Side-chain replacements in a minibinder against a DUF952 domain-containing protein

The site considered here, on a DUF952 domain-containing protein from Actinomycetota, mixes aromatic rings and small nonpolar side chains with several carboxylates, an arginine and polar loop backbone. A binder has to cover the nonpolar surface without leaving the neighbouring polar groups stripped of water and short of partners. The effect of each change on binding is assessed by computation, and the structures are likewise computed rather than measured.

Target sequence: MTSSPAPLLHICDQAEVERFKQSKQSKHSKQGYTAADQDAVGFMHLSTPDLVLIPANNYYLGRSDLVLLVIEQGLLNSELRWELGVPAEDELLFPHLYGPLNADAVTQVISFPCDEDGRFFLPEQLVGFCS

Starting minibinder, 66 residues: PSVDELSPRMQEILAEVLREFRALRGGGMEMFHATTYLYRKVEAEISEEQVPDLDLAFMILRDIVQ

Here is the predicted structure of the unmutated complex.
Amino acid sequence: MTSSPAPLLHICDQAEVERFKQSKQSKHSKQGYTAADQDAVGFMHLSTPDLVLIPANNYYLGRSDLVLLVIEQGLLNSELRWELGVPAEDELLFPHLYGPLNADAVTQVISFPCDEDGRFFLPEQLVGFCS
Amino acid sequence: PSVDELSPRMQEILAEVLREFRALRGGGMEMFHATTYLYRKVEAEISEEQVPDLDLAFMILRDIVQ
């Protein structure tokens, strides 16, 4: 059996999930979904199971309203670039999606829990993809 | 590191982008997105003669935005 690449992940809140769901049902569904702040930075932040806890714990600590969009990389219609994340001095490359996220690339929406201290941990569904 | 260790041009770039960062945060932009904008803006303004300054600028930015 050939393995596929590990899934990509997008951290989103409930409002963003609802906008994503509406994009699937509109006549513009082939155009895909664009995140609210994507215009400011020019891309959608994606991650991997190995990387996702970094932005989660650096920038989303204590949030209880988050989910992960699980994305099949091979189904993406927009350009994927692996670029330095923030903070750049960690020298870690993160996947950035330059263009809309097509709905059929999203294979699951799963809860993204944090513990009582507000720190995030990897959902069990994703543990097998970590190196 | 301190801002004084940067070239005058990089100091001007940082001052400008930090003003933008504060405006974005004041307008409600999430920290993750505002920080990403800041780093990408600084990176976009560099030239080859300023590449050594870029690492130092990122270290200064991390200290400021944390």

The starting design meets the target mainly through its second helix, from M31 to R40, with further contacts from E30 in the preceding loop and from F58 and R62 in helix 3. Each design below is made from, and compared with, the current lead, meaning the best design up to that point.

1. T36K, in binder helix 2, makes the modelled interaction much weaker. The threonine lies against target V41, F43 and H45 and forms a hydrogen bond with the histidine. With lysine, the binder has no reliably predicted placement, so there are no new contacts to inspect. A long, charged side chain probably fits poorly in this close, largely nonpolar setting. The starting design remains the current lead.

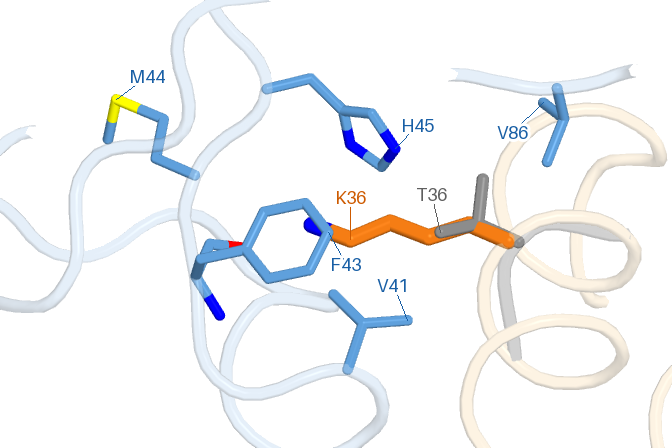
T36K laid onto the earlier design's pose near target V41, F43 and H45, with the old side chain in gray, the new one in orange and target residues in blue. The close-ups each come from a single predicted structure, whose polar contacts are dashed; the text follows the consensus of the predictions, so the two can differ.

2. F32N, one turn earlier in the helix, gives much lower predicted affinity. The phenylalanine ring touches target H45, P55, Y59, Y60 and V86, whereas the asparagine design cannot be positioned with confidence. A small polar amide presumably cannot cover this ring-rich surface as an aromatic side chain does. F32 is kept.

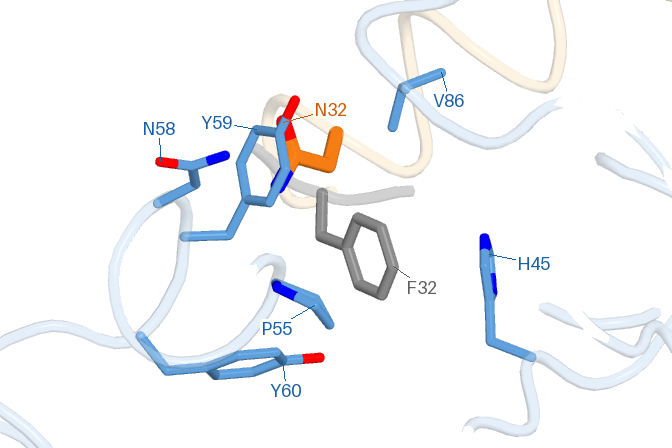
F32N laid onto the earlier design's pose, among target H45, P55, Y59, Y60 and V86.

3. With T35I, also in helix 2, the modelled interaction becomes much stronger. The threonine rests on target V86, while the isoleucine contacts target Y59, whose ring plausibly suits a larger, wholly nonpolar partner. Elsewhere, binder Y37 comes against target A40, and binder D55 meets target P87 and hydrogen-bonds to the backbone of A88. Binder F32 loses target V86, and binder Y39 loses its contact with target A88 and its hydrogen bond to E89, so the gain may partly reflect a wider resettling. This design becomes the current lead.

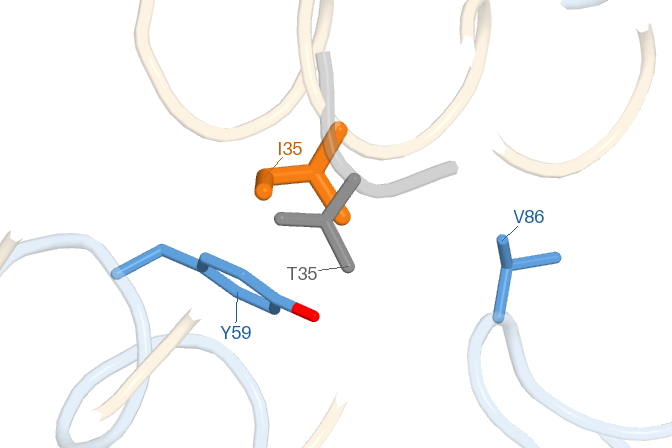
T35I with target Y59 and V86.

4. R62L, in binder helix 3, sharply lowers predicted affinity. In the current lead, the arginine lies along target N58 and Y59, hydrogen-bonds to Y59 and forms a salt bridge with E89. Leucine touches target Y59 and P87 but can make neither polar interaction, and binder R40 also loses contact with target F43. Nonpolar contact appears to be a poor substitute for the guanidinium group here, and R62 stays.

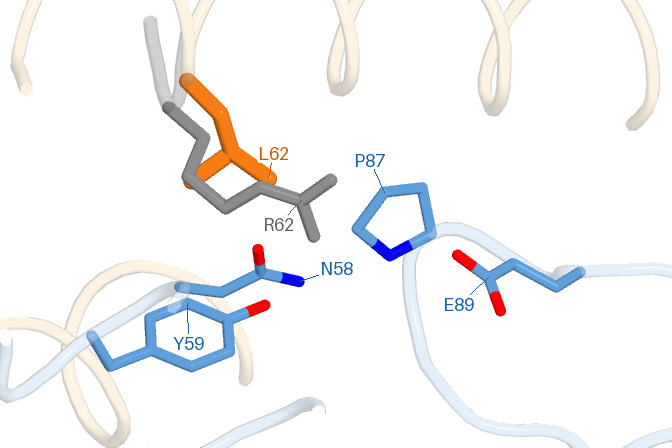
R62L with target N58, Y59, P87 and E89.

5. M29R, in the loop before binder helix 2, leaves the modelled interaction far weaker. The methionine rests against target D37, and the arginine design yields no dependable bound arrangement. A positive charge might seem to suit a neighbouring aspartate, so the original contact does not explain the loss. The replacement is dropped.

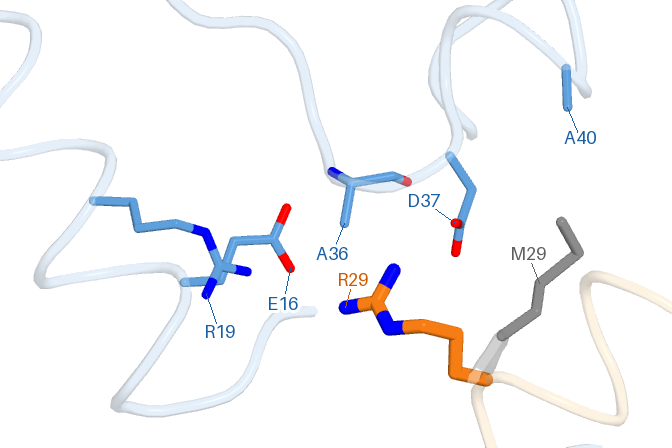
M29R laid onto the earlier design's pose, near target E16, R19, A36, D37 and A40.

6. Predicted affinity is lower with the binder replacement T36S. Serine preserves the hydrogen bond to target H45 but gives up the threonine's packing against V41, F43 and H45. The hydrogen bond from binder H33 to target D37 and the salt bridge from binder R40 to target E83 also disappear. Serine differs only in lacking a methyl group, which suggests that this group fills useful space and helps seat the helix. T36 is retained.

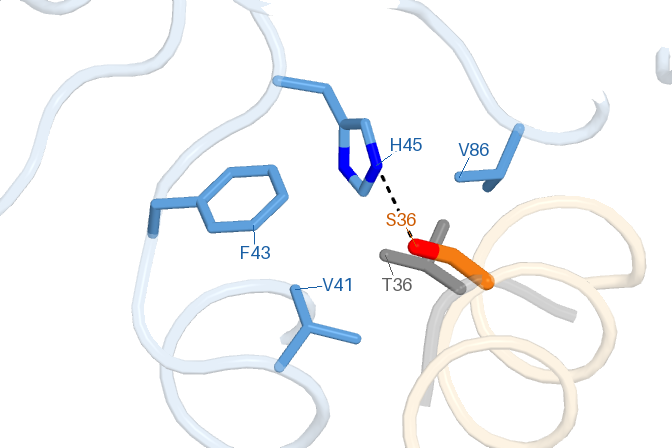
T36S with target V41, F43, H45 and V86.

7. R40M, further along binder helix 2, greatly weakens the modelled interaction. Arginine both leans on target F43 and pairs with E83, and with methionine the position of the binder becomes uncertain. Methionine offers a flexible nonpolar chain but no charge or hydrogen-bond donors, so the missing polar tip is a likely cause. The current lead is unchanged.

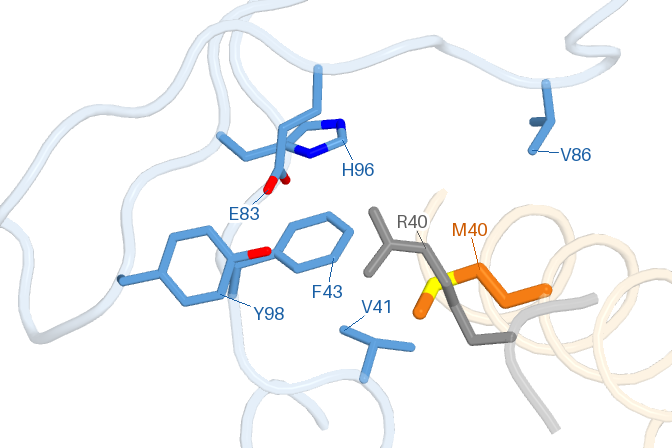
R40M with target F43, E83, H96 and Y98.

8. The helix 2 replacement Y39M results in far lower predicted affinity. The binder tyrosine covers V86 and P87 in a target loop, while no convincing complex emerges for the methionine design. Aromatic rings often stack well on proline, and a narrow, flexible side chain may be unable to supply the same flat surface. Y39 is kept.

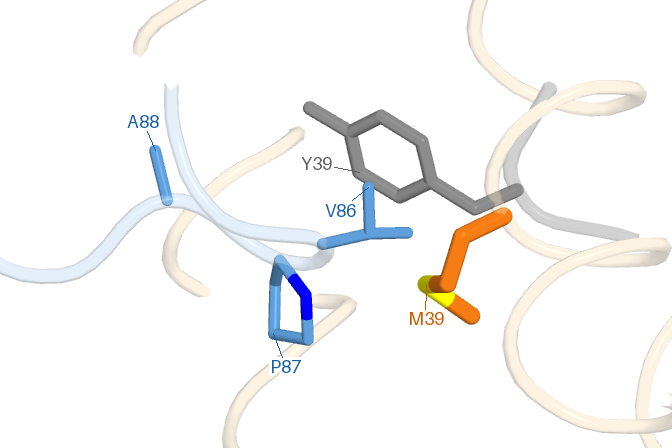
Y39M laid onto the earlier design's pose, beside target V86, P87 and A88.

9. F32H in the binder strengthens the modelled interaction. Histidine maintains the ring contacts with target H45, Y59 and Y60, loses P55 and adds a hydrogen bond to H45. Binder R62 gains contact with target P87, while the salt bridge between binder R40 and target E83 is lost. Set beside F32N, the result suggests that this position accepts polarity when it comes on an aromatic ring. The current lead now carries F32H/T35I.

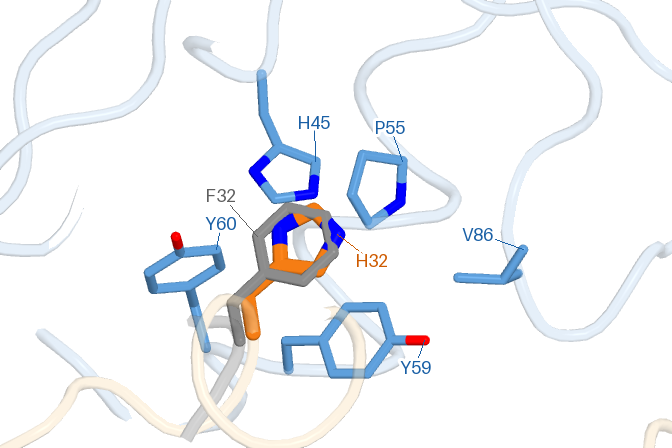
F32H with target H45, P55, Y59 and Y60.

10. M31F/H32W/H33E, at the start of binder helix 2, makes predicted affinity much lower. In the current lead, M31 touches target Y59, H32 sits among target H45, Y59 and Y60, and H33 hydrogen-bonds to target D37. The new design has no trustworthy placement. The larger rings may crowd the tyrosines, and the glutamate may be repelled by D37, but these effects cannot be separated. None of the replacements is kept.

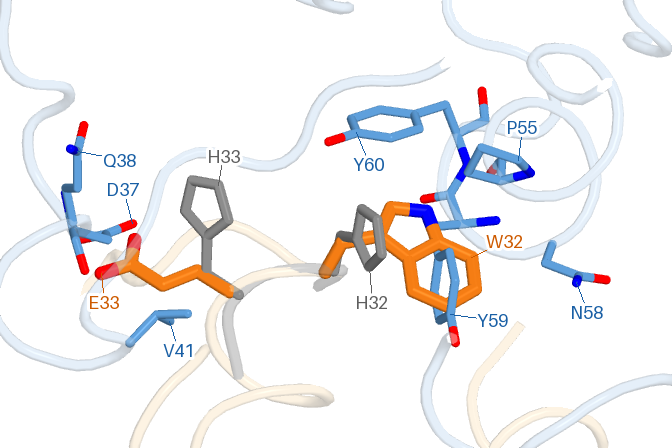
H32W and H33E laid onto the earlier design's pose, near target D37, V41, P55, Y59 and Y60.

11. With M59R, in binder helix 3, predicted affinity is essentially unchanged. Arginine keeps the methionine's contact with target P87 and adds a hydrogen bond to the backbone of A88. Binder H32 and H33 gain hydrogen bonds to target Y60 and the target A36 backbone, respectively, and binder R40 pairs again with target E83, while binder R62 leaves P87. The added polar contacts bring no clear benefit, perhaps because they only repay the cost of displacing water. The current lead stands.

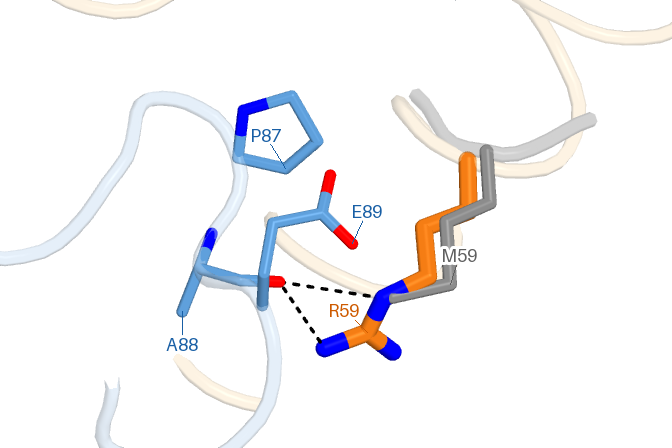
M59R with target P87, A88 and E89.

12. The modelled interaction is much weaker after H33N in binder helix 2. The histidine lies against target D37 and hydrogen-bonds to it, and the asparagine design cannot be placed reliably. Asparagine can also donate a hydrogen bond, so this contact alone does not account for the size of the loss. The design is set aside.

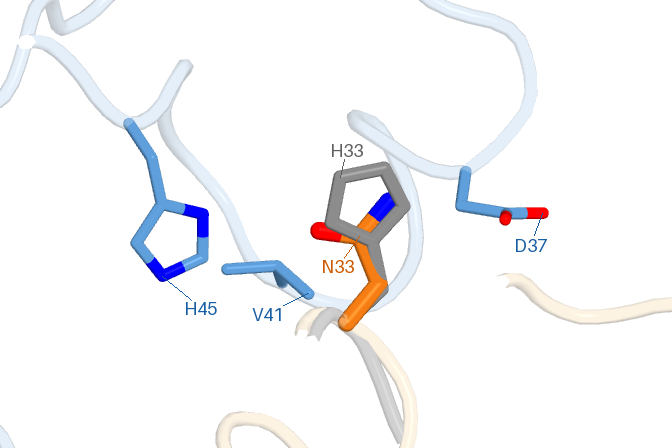
H33N laid onto the earlier design's pose, near target D37, V41 and H45.

13. F58Y, in binder helix 3, brings a large drop in predicted affinity. Either ring rests on target P87, but in the tyrosine design binder T36 loses contact with target V86, and binder R62 loses its hydrogen bond to target Y59. The added hydroxyl may disturb how the helices sit, although the local contact reveals no cause. F58 stays.

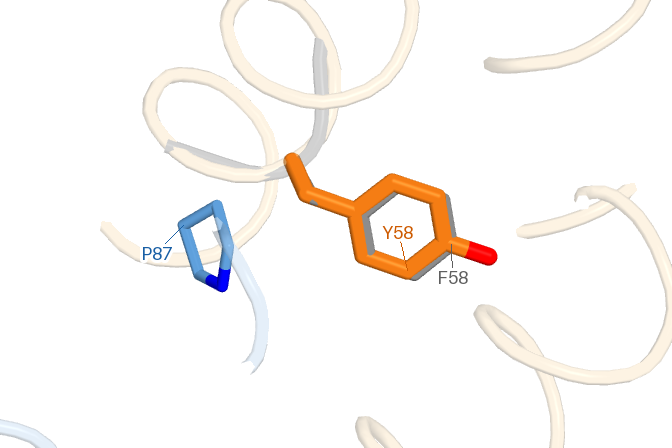
F58Y with target P87.

14. E30P, in the loop entering binder helix 2, weakens the modelled interaction severely. The glutamate sits close to the like charge of target D13 but also forms a salt bridge with target R63. Proline removes both features, and no well-defined complex is predicted. The lost ion pair, the restricted backbone or both may outweigh any relief of repulsion. E30 is retained.

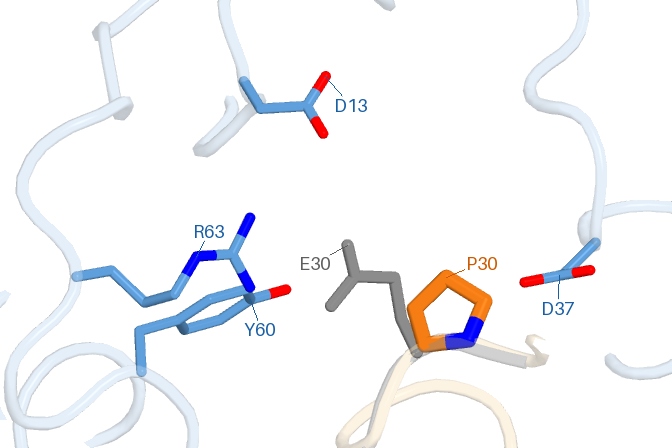
E30P laid onto the earlier design's pose, near target D13, D37, Y60 and R63.

15. H33N/D55N/M59R, spanning binder helices 2 and 3, raises predicted affinity. N33 keeps the histidine's contact and hydrogen bond with target D37 and also reaches V41. N55, like the aspartate, touches target P87 and A88 and hydrogen-bonds to the A88 backbone. R59 exchanges the methionine's P87 contact for its own bond to that backbone. Binder R40 regains its salt bridge with target E83, and binder H32 loses its hydrogen bond to target H45. H33N alone is strongly unfavorable and M59R alone is neutral, so the replacements appear to depend on context. A less negative helix 3 may suit the target loop bearing E89, but D55N is not tested alone and cannot be given the credit. All three enter the current lead.

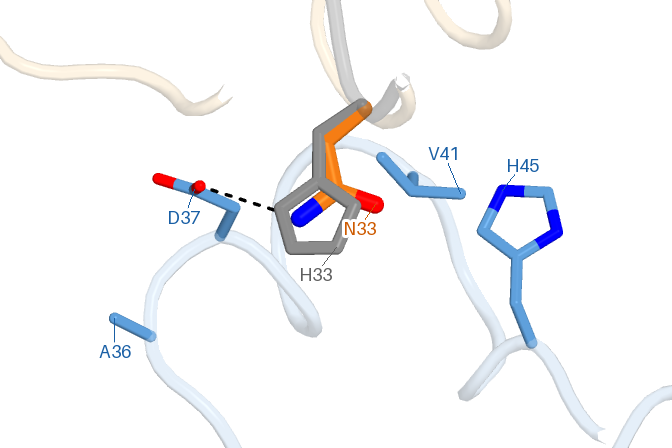
H33N with target A36, D37, V41 and H45.

16. E30G/M31I/Y37F, in binder helix 2 and the loop before it, gives a weaker modelled interaction. Glycine keeps the backbone hydrogen bond to target D37 and removes the charge near D13, but forfeits the salt bridge with R63. Binder I31 and F37 touch target Y59 and A40, respectively, as their predecessors do. Binder H32 loses target Y60, and binder R62 no longer hydrogen-bonds to target Y59. A cost from the missing salt bridge would agree with E30P, though no single replacement can be blamed. The current lead is unchanged.

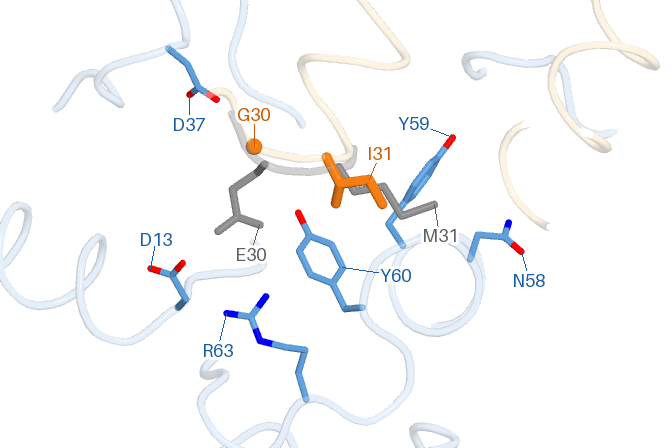
E30G and M31I with target D13, D37, Y59, Y60 and R63.

17. H32Y in the binder leaves the modelled interaction about as strong as before. Tyrosine retains the histidine's contacts with target H45, Y59 and Y60, reaches P55 and hydrogen-bonds to H45. These additions give no clear advantage, which suggests that either polar ring serves this surface adequately. H32 is kept.

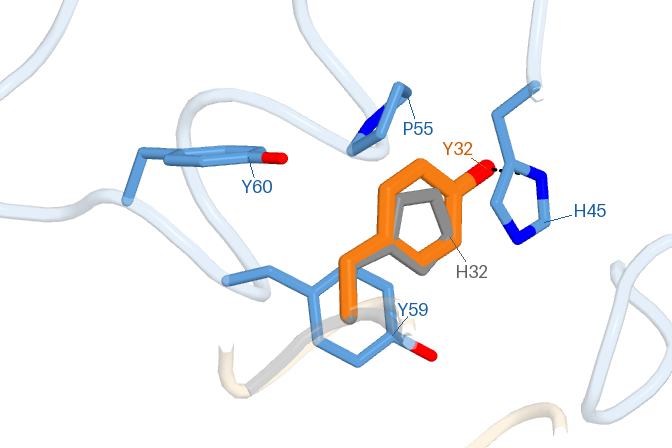
H32Y with target H45, P55, Y59 and Y60.

The best design overall is design 15, which carries F32H/H33N/T35I/D55N/M59R relative to the start. Its predicted affinity is much higher than that of the starting design, and its interface is modelled with confidence.

Final sequence: PSVDELSPRMQEILAEVLREFRALRGGGMEMHNAITYLYRKVEAEISEEQVPDLNLAFRILRDIVQ

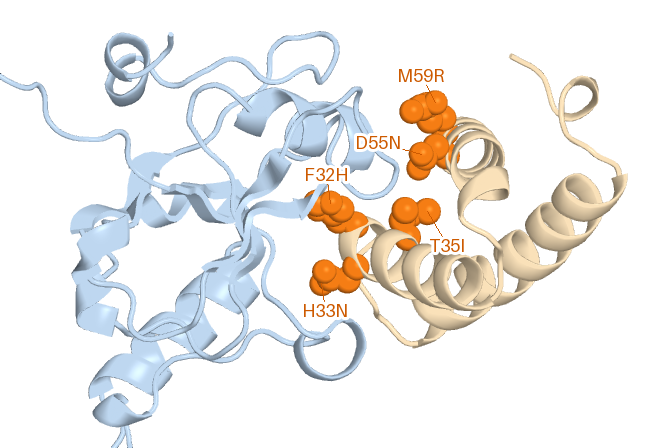
The whole final complex, with the target in pale blue, the binder in pale orange and the side chains that differ from the start as orange spheres.

The predictions favor an interface built around binder helix 2. Position 32 calls for an aromatic ring against target H45, Y59 and Y60, with histidine ahead of phenylalanine and tyrosine comparable to histidine. Position 35 does much better with nonpolar isoleucine, which meets target Y59, than with threonine. Position 36 suits threonine, which combines a hydrogen bond to target H45 with packing against V41 and F43. Binder Y39 supplies a ring over target V86 and P87, and binder R40 a long cationic side chain beside target F43 and E83.

Around this core, the predictions favor M29 and E30 in the binder loop, the latter facing target R63. In helix 3 they favor F58 against target P87, and R62 linking target Y59 and E89. Binder N33, N55 and R59 are supported only as a set. The changes to avoid are removing the ring at 32 or 39, placing lysine or serine at 36, making 40 or 62 nonpolar, and introducing arginine at 29, proline at 30 or a ring hydroxyl at 58. Extra hydrogen bonds do not by themselves ensure higher predicted affinity at this site.